# Designing a nanobody against TusB

The binder covers a patch of the sulfurtransferase complex subunit TusB, from Pseudomonadota, where a loop leads into a strand and then a helix. The patch offers exposed backbone, nonpolar side chains and acidic groups.

Target sequence: MLHIINKATPDASLEQCRTLIDPQQDAVLLMADGVLSALASYAYWPQSLAVFALSRDIEARAINAYLAPHIQIIDDAGFVALTEQHAQSISW

Starting nanobody: QVQLQESGGGLVQAGGSLRLSCAKSGRTLSVKIMGWFRQAPGKEREFVAAIRWSDGSTNYADSVKGRFTILRDKGMNTAYLQMNSLEPEDTAVYYCAATLALQMPENHFTFWGQGTQVTVSS

Predicted starting complex, target first:
Amino acid sequence: MLHIINKATPDASLEQCRTLIDPQQDAVLLMADGVLSALASYAYWPQSLAVFALSRDIEARAINAYLAPHIQIIDDAGFVALTEQHAQSISW
Amino acid sequence: QVQLQESGGGLVQAGGSLRLSCAKSGRTLSVKIMGWFRQAPGKEREFVAAIRWSDGSTNYADSVKGRFTILRDKGMNTAYLQMNSLEPEDTAVYYCAATLALQMPENHFTFWGQGTQVTVSS
Repeated sequence: MLHIINKATPDASLEQCRTLIDPQQDAVLLMADGVLSALASYAYWPQSLAVFALSRDIEARAINAYLAPHIQIIDDAGFVALTEQHAQSISW
Repeated sequence: QVQLQESGGGLVQAGGSLRLSCAKSGRTLSVKIMGWFRQAPGKEREFVAAIRWSDGSTNYADSVKGRFTILRDKGMNTAYLQMNSLEPEDTAVYYCAATLALQMPENHFTFWGQGTQVTVSS
């Protein structure tokens, strides 16, 4: 399952997302304002999860230097490959 | 989707050499970094080497520096691990791995091969 965070999602909805994640089979994709949850100051996503962020959304917000170190930055080709790897996706 | 297929493992005497191959298929343009990991019986999987697909820049674990070389052939969509001066401690299952990440990830590669056994006898 691919869990997509594409906005400044409320804390209650993010907590519901984390409850549903299978850390061995699921991944998180941060895009648009959702990339703000990747900031190291929030420490929101555990290091055990595969968490990706779109490079264009990171660059547009000038937050490259402030990301938690385990966040994997991907480009548009990586986005397509990630969405094809997961049979289902859900947006939060 | 990206698939990875390893080959080239086997039995070799200490001091010998092997070359492992890993062919990628599917959405190969999305792959930014390829690497090799290994897992000996009863131990955790450990990083061996990685290569950036675009410019060929490399990273190695300290335990293999000077003995192992990671190479790529962009036309064949294949990464190689040339292993020289092999020691019994290099005995492990070797896994090819690939990532979509633009920089070397700390904790997770996205795609994994099935593994190939390398056994180094005394």

Numbering is sequential along each chain, without an antibody scheme. Initially, the binder's CDR3 loop lies along the strand and reaches the helix, while Arg27 and Lys32 in CDR1 form salt bridges with target Glu84 and Asp75. All structures and outcomes here are computed predictions, plausible but unverified by experiment.

## A101N/T110L

Problem: Does the A101N/T110L candidate show enhanced predicted affinity over the starting design?

Solution: No, predicted affinity is diminished. In CDR3, Ala101 rests against target Gln72, while Thr110 only grazes target Phe52, Gln72 and Gln85. The candidate cannot be placed reliably and is dropped. Asparagine may crowd the strand, but either mutation could be responsible.

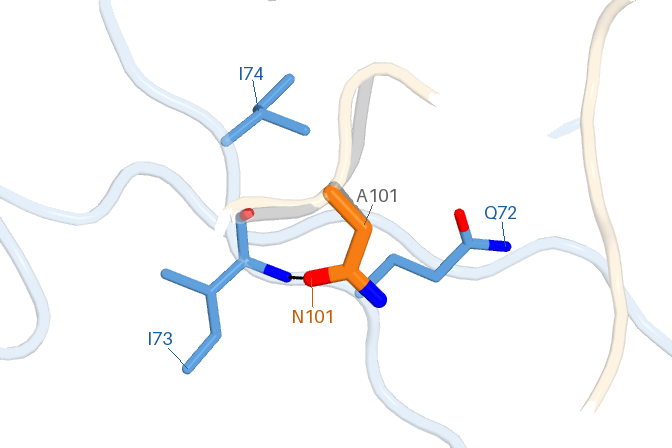
A101N beside target Gln72, Ile73 and Ile74, with the old side chain gray, the new one orange and target residues blue. The close-ups each come from a single predicted structure, whose polar contacts are dashed; some don't hold up in repeat predictions, and the text doesn't count them.

## L102F/P105R

Problem: If the binder carried L102F/P105R, would its predicted binding get stronger?

Solution: Yes, it is predicted to strengthen, and both CDR3 mutations are kept. Like leucine, Phe102 lies against target Ile73, Ile74 and Asp75 and shares a backbone hydrogen bond with Ile73. Pro105 touches target Gln72, whereas Arg105 meets target Pro69 and hydrogen-bonds to its backbone.

Binder Gln103 also gains packing with target Ile73 and hydrogen bonds to the backbone of Ile71 and Ile73, while binder Glu106 and Asn107 release target Pro69 and Gln47. Closer pairing with the strand may explain the gain, though neither mutation can be credited alone.

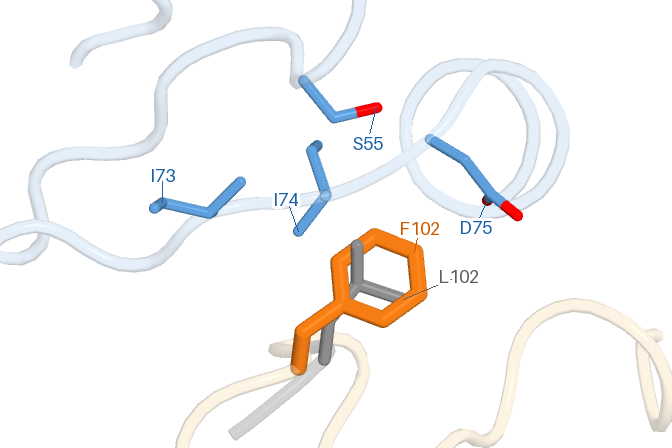
L102F with target Ser55, Ile73, Ile74 and Asp75.

## S30I

Problem: Is the S30I candidate predicted to be a poorer binder than the best design so far?

Solution: Yes, it is modelled as far poorer. Ser30 in CDR1 sits against Ala77 on the target helix, and with isoleucine no dependable binding arrangement emerges. A bulky, branched side chain may not fit so near the helix. Serine stays.

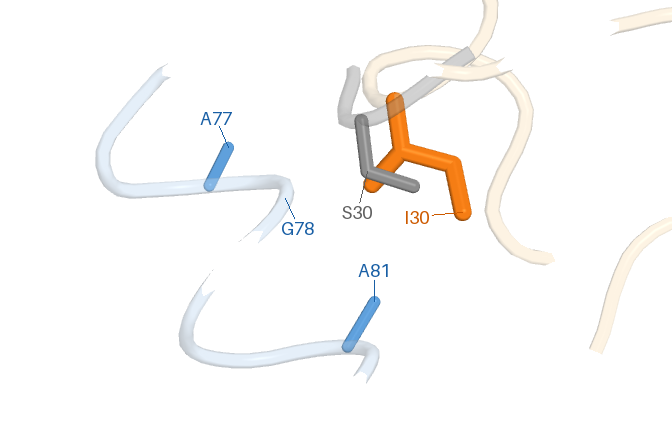
S30I with target Ala77, Gly78 and Ala81.

## K32Y

Problem: What would you expect if K32Y were applied to the binder?

Solution: Expect much weaker binding, likely. Lys32 in CDR1 pairs with target Asp75, whereas the tyrosine candidate's position on the target is uncertain. A neutral ring cannot form that salt bridge, which probably explains the loss. Lysine stays.

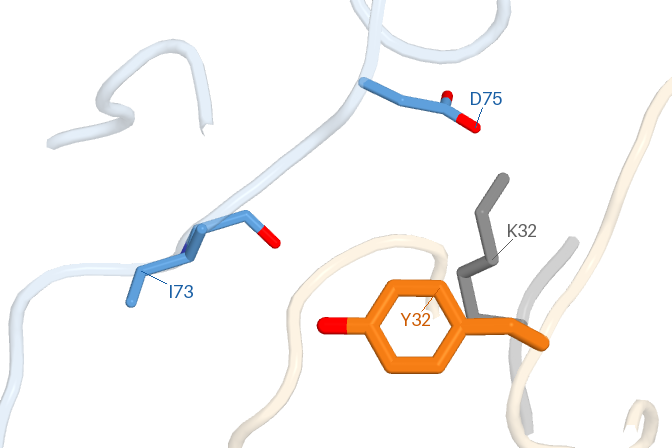
K32Y, overlaid on the earlier design's pose, with target Ile73 and Asp75.

## H108F

Problem: Does H108F enhance predicted affinity over the best design so far?

Solution: Yes, predicted affinity is enhanced, and the mutation is carried forward. His108 in CDR3 leans on target Gln72, and Phe108 keeps that contact while adding target His70. The slightly larger, nonpolar ring seems to cover this junction of loop and strand better.

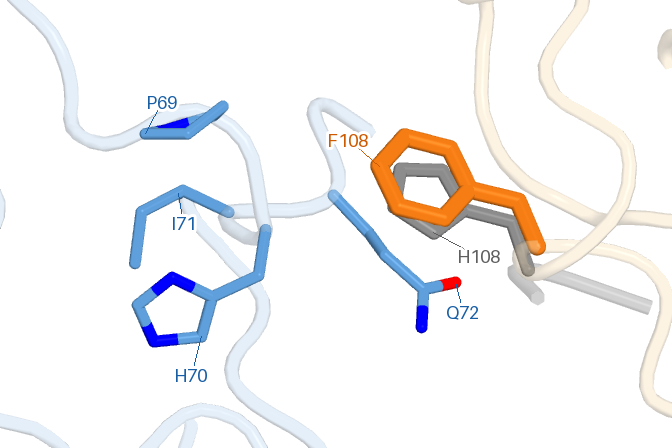
H108F with target Pro69, His70, Ile71 and Gln72.

## L100S

Problem: If the binder carried L100S, would its modelled binding get stronger?

Solution: No, it is predicted to weaken greatly. Leu100 in CDR3 nestles against Ala81 on the target helix, while the serine candidate finds no convincing placement. A small polar side chain probably leaves this nonpolar surface uncovered. Leucine is retained.

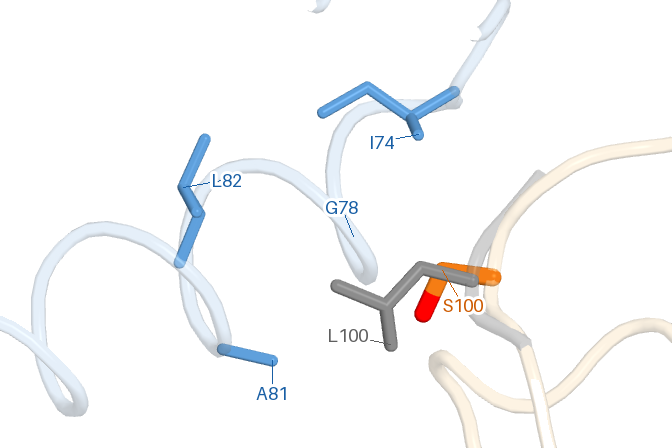
L100S, overlaid on the earlier design's pose, with target Ile74, Gly78, Ala81 and Leu82.

## R105L

Problem: Is the R105L candidate a poorer binder in the prediction?

Solution: Yes, it is predicted to be much poorer. Arg105 in CDR3 donates a hydrogen bond to the backbone of target Pro69. Leucine's side chain has no donor, which may be why no reliable complex emerges. Arginine stays.

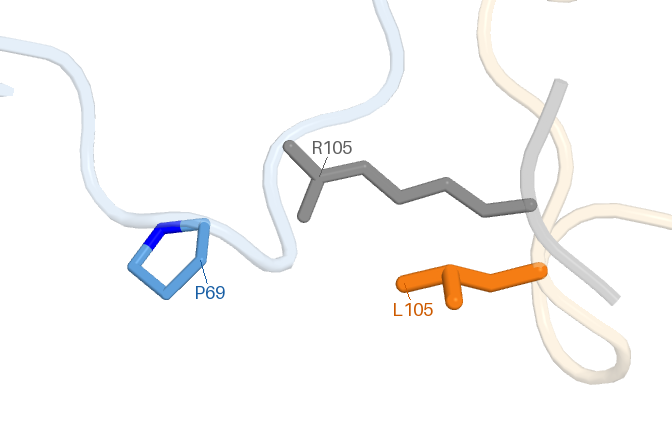
R105L with target Pro69.

## I33A

Problem: What would you expect from introducing I33A?

Solution: Expect stronger binding, probably. Neither isoleucine nor alanine at this CDR1 position touches the target consistently, so the contacts do not explain the gain. A smaller side chain might help neighboring Lys32 or the binding loops settle. Ala33 joins Phe102, Arg105 and Phe108 in the best design so far.

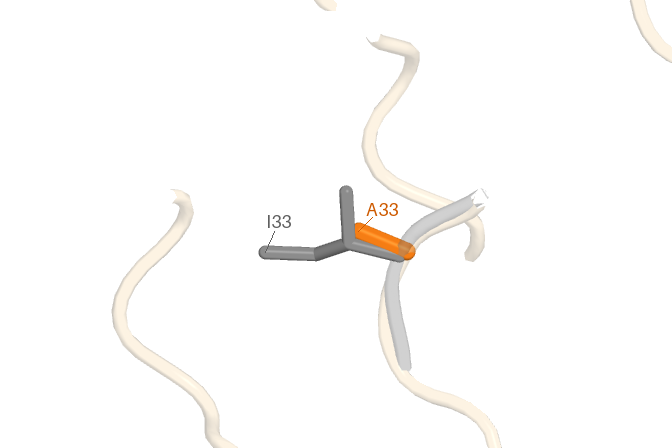
I33A, with no target residue near enough to draw.

## S30L/F102M

Problem: Does the S30L/F102M candidate show enhanced predicted affinity?

Solution: No, predicted affinity is greatly diminished, and neither mutation is kept. In CDR1, Leu30 adds target Ala81 to serine's contact with Ala77. Yet binder Gln1 loses its hydrogen bond to target Glu84, and binder Arg27 loses its packing against target Val80 and Glu84.

In CDR3, Phe102 by now spans target Ser55, Ile73, Ile74 and Asp75, whereas Met102 keeps only the packing and backbone bond with Ile73. Leucine may displace its neighbors from the helix, and methionine may cover too little strand, but their effects cannot be separated.

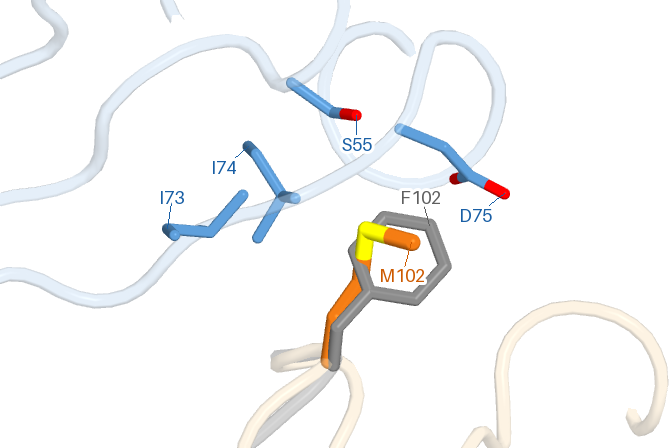
F102M with target Ser55, Ile73, Ile74 and Asp75.

## F102P/F108H

Problem: If the binder carried F102P/F108H, would its predicted binding get stronger?

Solution: No, modelled binding weakens sharply, so both CDR3 phenylalanines stay. Pro102 only brushes target Ile73, losing the backbone bond and broad packing, and binder Gln103 also lets go of Ile73. His108 still touches target Gln72 but trades packing against target His70 for a hydrogen bond to its backbone. Proline is rigid and lacks a backbone NH, so it plausibly disrupts strand pairing, although histidine may share the blame.

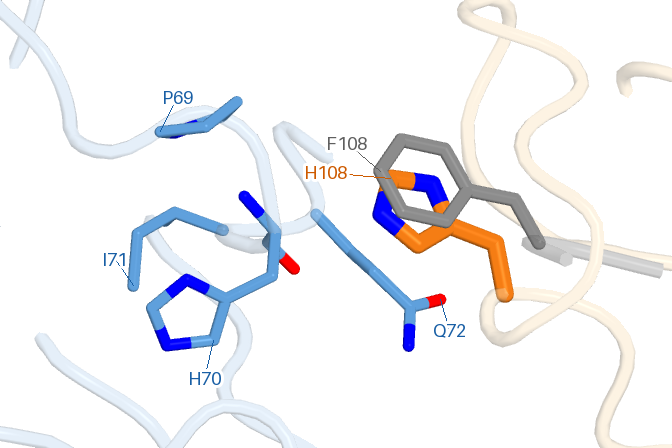
F108H with target Pro69, His70, Ile71 and Gln72.

## A101D

Problem: Is the A101D candidate predicted to bind more poorly than the best design so far?

Solution: Yes, far more poorly in the model. Ala101 in CDR3 tucks against target Gln72, and the aspartate candidate has no trustworthy placement. Together with the earlier asparagine-containing candidate, this suggests little room for a larger polar group, especially a charged one. Alanine stays.

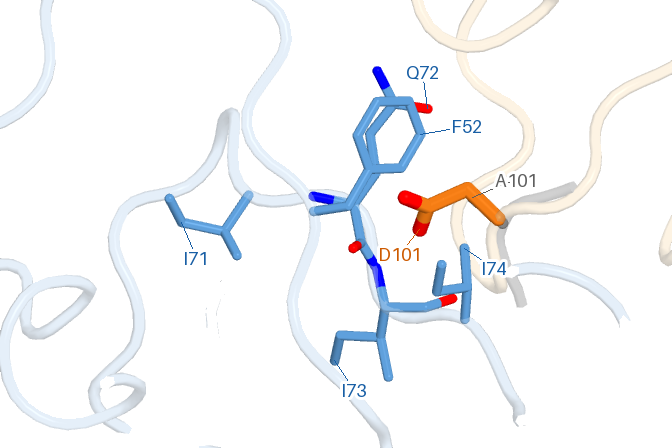
A101D, overlaid on the earlier design's pose, with target Phe52, Ile71, Gln72, Ile73 and Ile74.

## F108H

Problem: What would you expect if F108H were applied alone?

Solution: Expect much weaker binding, likely. Restoring histidine in CDR3 preserves contact with target Gln72 but gives up His70, and binder Phe102 loses target Ser55. This mutation is therefore costly even without Pro102, perhaps because the polar ring packs less well. Phenylalanine is retained.

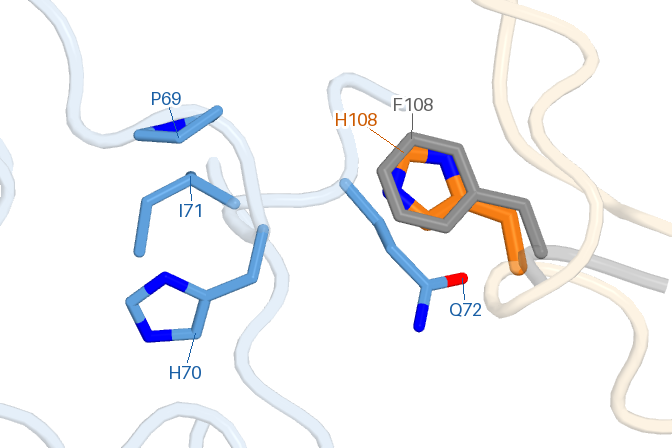
F108H beside target Pro69, His70, Ile71 and Gln72.

## K32R

Problem: Does the K32R candidate show enhanced computed affinity?

Solution: No, computed affinity is diminished, and lysine stays. Both side chains form the salt bridge from CDR1 to target Asp75, so the contacts leave the difference unexplained. Arginine's broader charged tip may fit less comfortably.

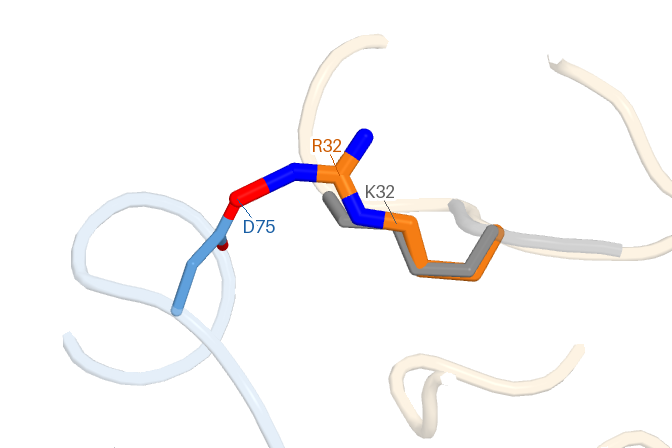
K32R with target Asp75.

## R105K

Problem: If the binder carried R105K, would its predicted binding get stronger?

Solution: No, it is expected to stay about the same, and arginine remains. Lysine preserves the hydrogen bond from CDR3 to the backbone of target Pro69, suggesting that either long, positive donor serves. Binder Phe102 loses target Ser55 without evident cost.

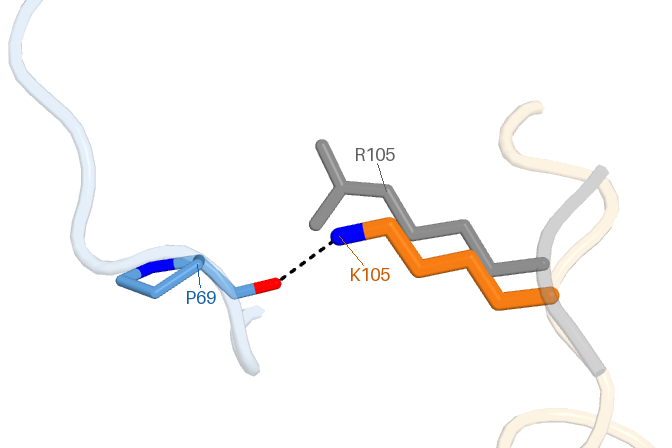
R105K with target Pro69.

## F108Y

Problem: Is the F108Y candidate modelled as a poorer binder?

Solution: Yes, it is predicted to be poorer and is set aside. Tyr108 in CDR3 keeps target Gln72 and gains a hydrogen bond to the backbone of Pro69, but no longer lies against His70. Binder Phe102 again loses target Ser55. The new bond apparently does not repay the lost packing.

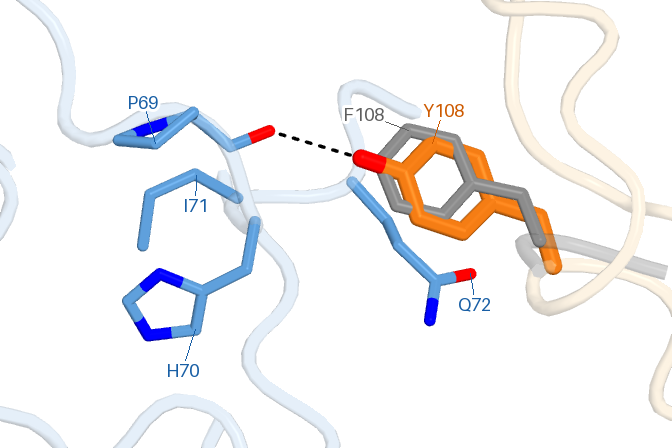
F108Y with target Pro69, His70, Ile71 and Gln72.

## F108N

Problem: What would you expect from a binder carrying F108N?

Solution: Expect weaker binding, likely. Asn108 in CDR3 touches target Gln72 but misses His70, and binder Phe102 loses target Ser55. Since R105K sheds Ser55 harmlessly, His70 packing is the likelier reason that phenylalanine beats asparagine, tyrosine and histidine. The contacts do not show why histidine fares worst. Phe108 stays.

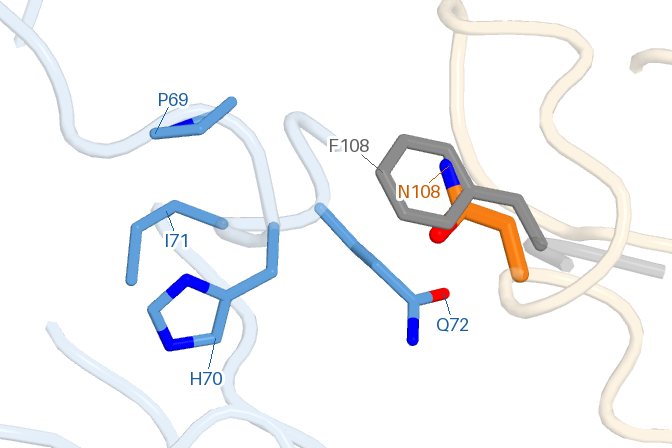
F108N with target Pro69, His70, Ile71 and Gln72.

## What TusB wants from a binder

The best design overall carries I33A/L102F/P105R/H108F. It is predicted to bind far better than the starting nanobody, with a confidently modelled interface.

Final sequence: QVQLQESGGGLVQAGGSLRLSCAKSGRTLSVKAMGWFRQAPGKEREFVAAIRWSDGSTNYADSVKGRFTILRDKGMNTAYLQMNSLEPEDTAVYYCAATLAFQMRENFFTFWGQGTQVTVSS

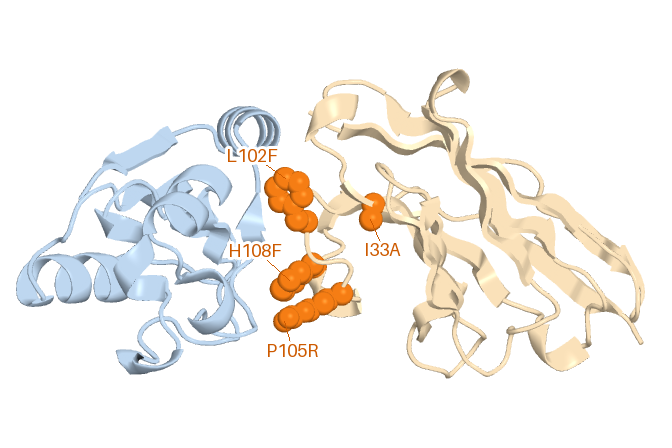
The final complex, with the target pale blue, the binder pale orange and side chains that differ from the start as orange spheres.

The predictions favor a CDR3 that pairs with the target strand, with Phe102 and Gln103 hydrogen-bonding to its backbone and the Phe102 ring covering target Ile73 to Asp75. Around this core, they favor nonpolar Leu100 against the helix, small Ala101 beside target Gln72, arginine or lysine at 105 to reach the backbone of target Pro69, and a nonpolar ring at 108 across target His70 and Gln72.

In CDR1, the favored design keeps Arg27 and Lys32 opposite target Glu84 and Asp75, with small residues at 30 and 33. The predictions argue against bulk at binder position 30, replacing Lys32 with tyrosine or even arginine, polar side chains at 100, 101 or 108, and losing the donor at 105. Proline and methionine at 102 also look unfavorable, though each appears only alongside another mutation.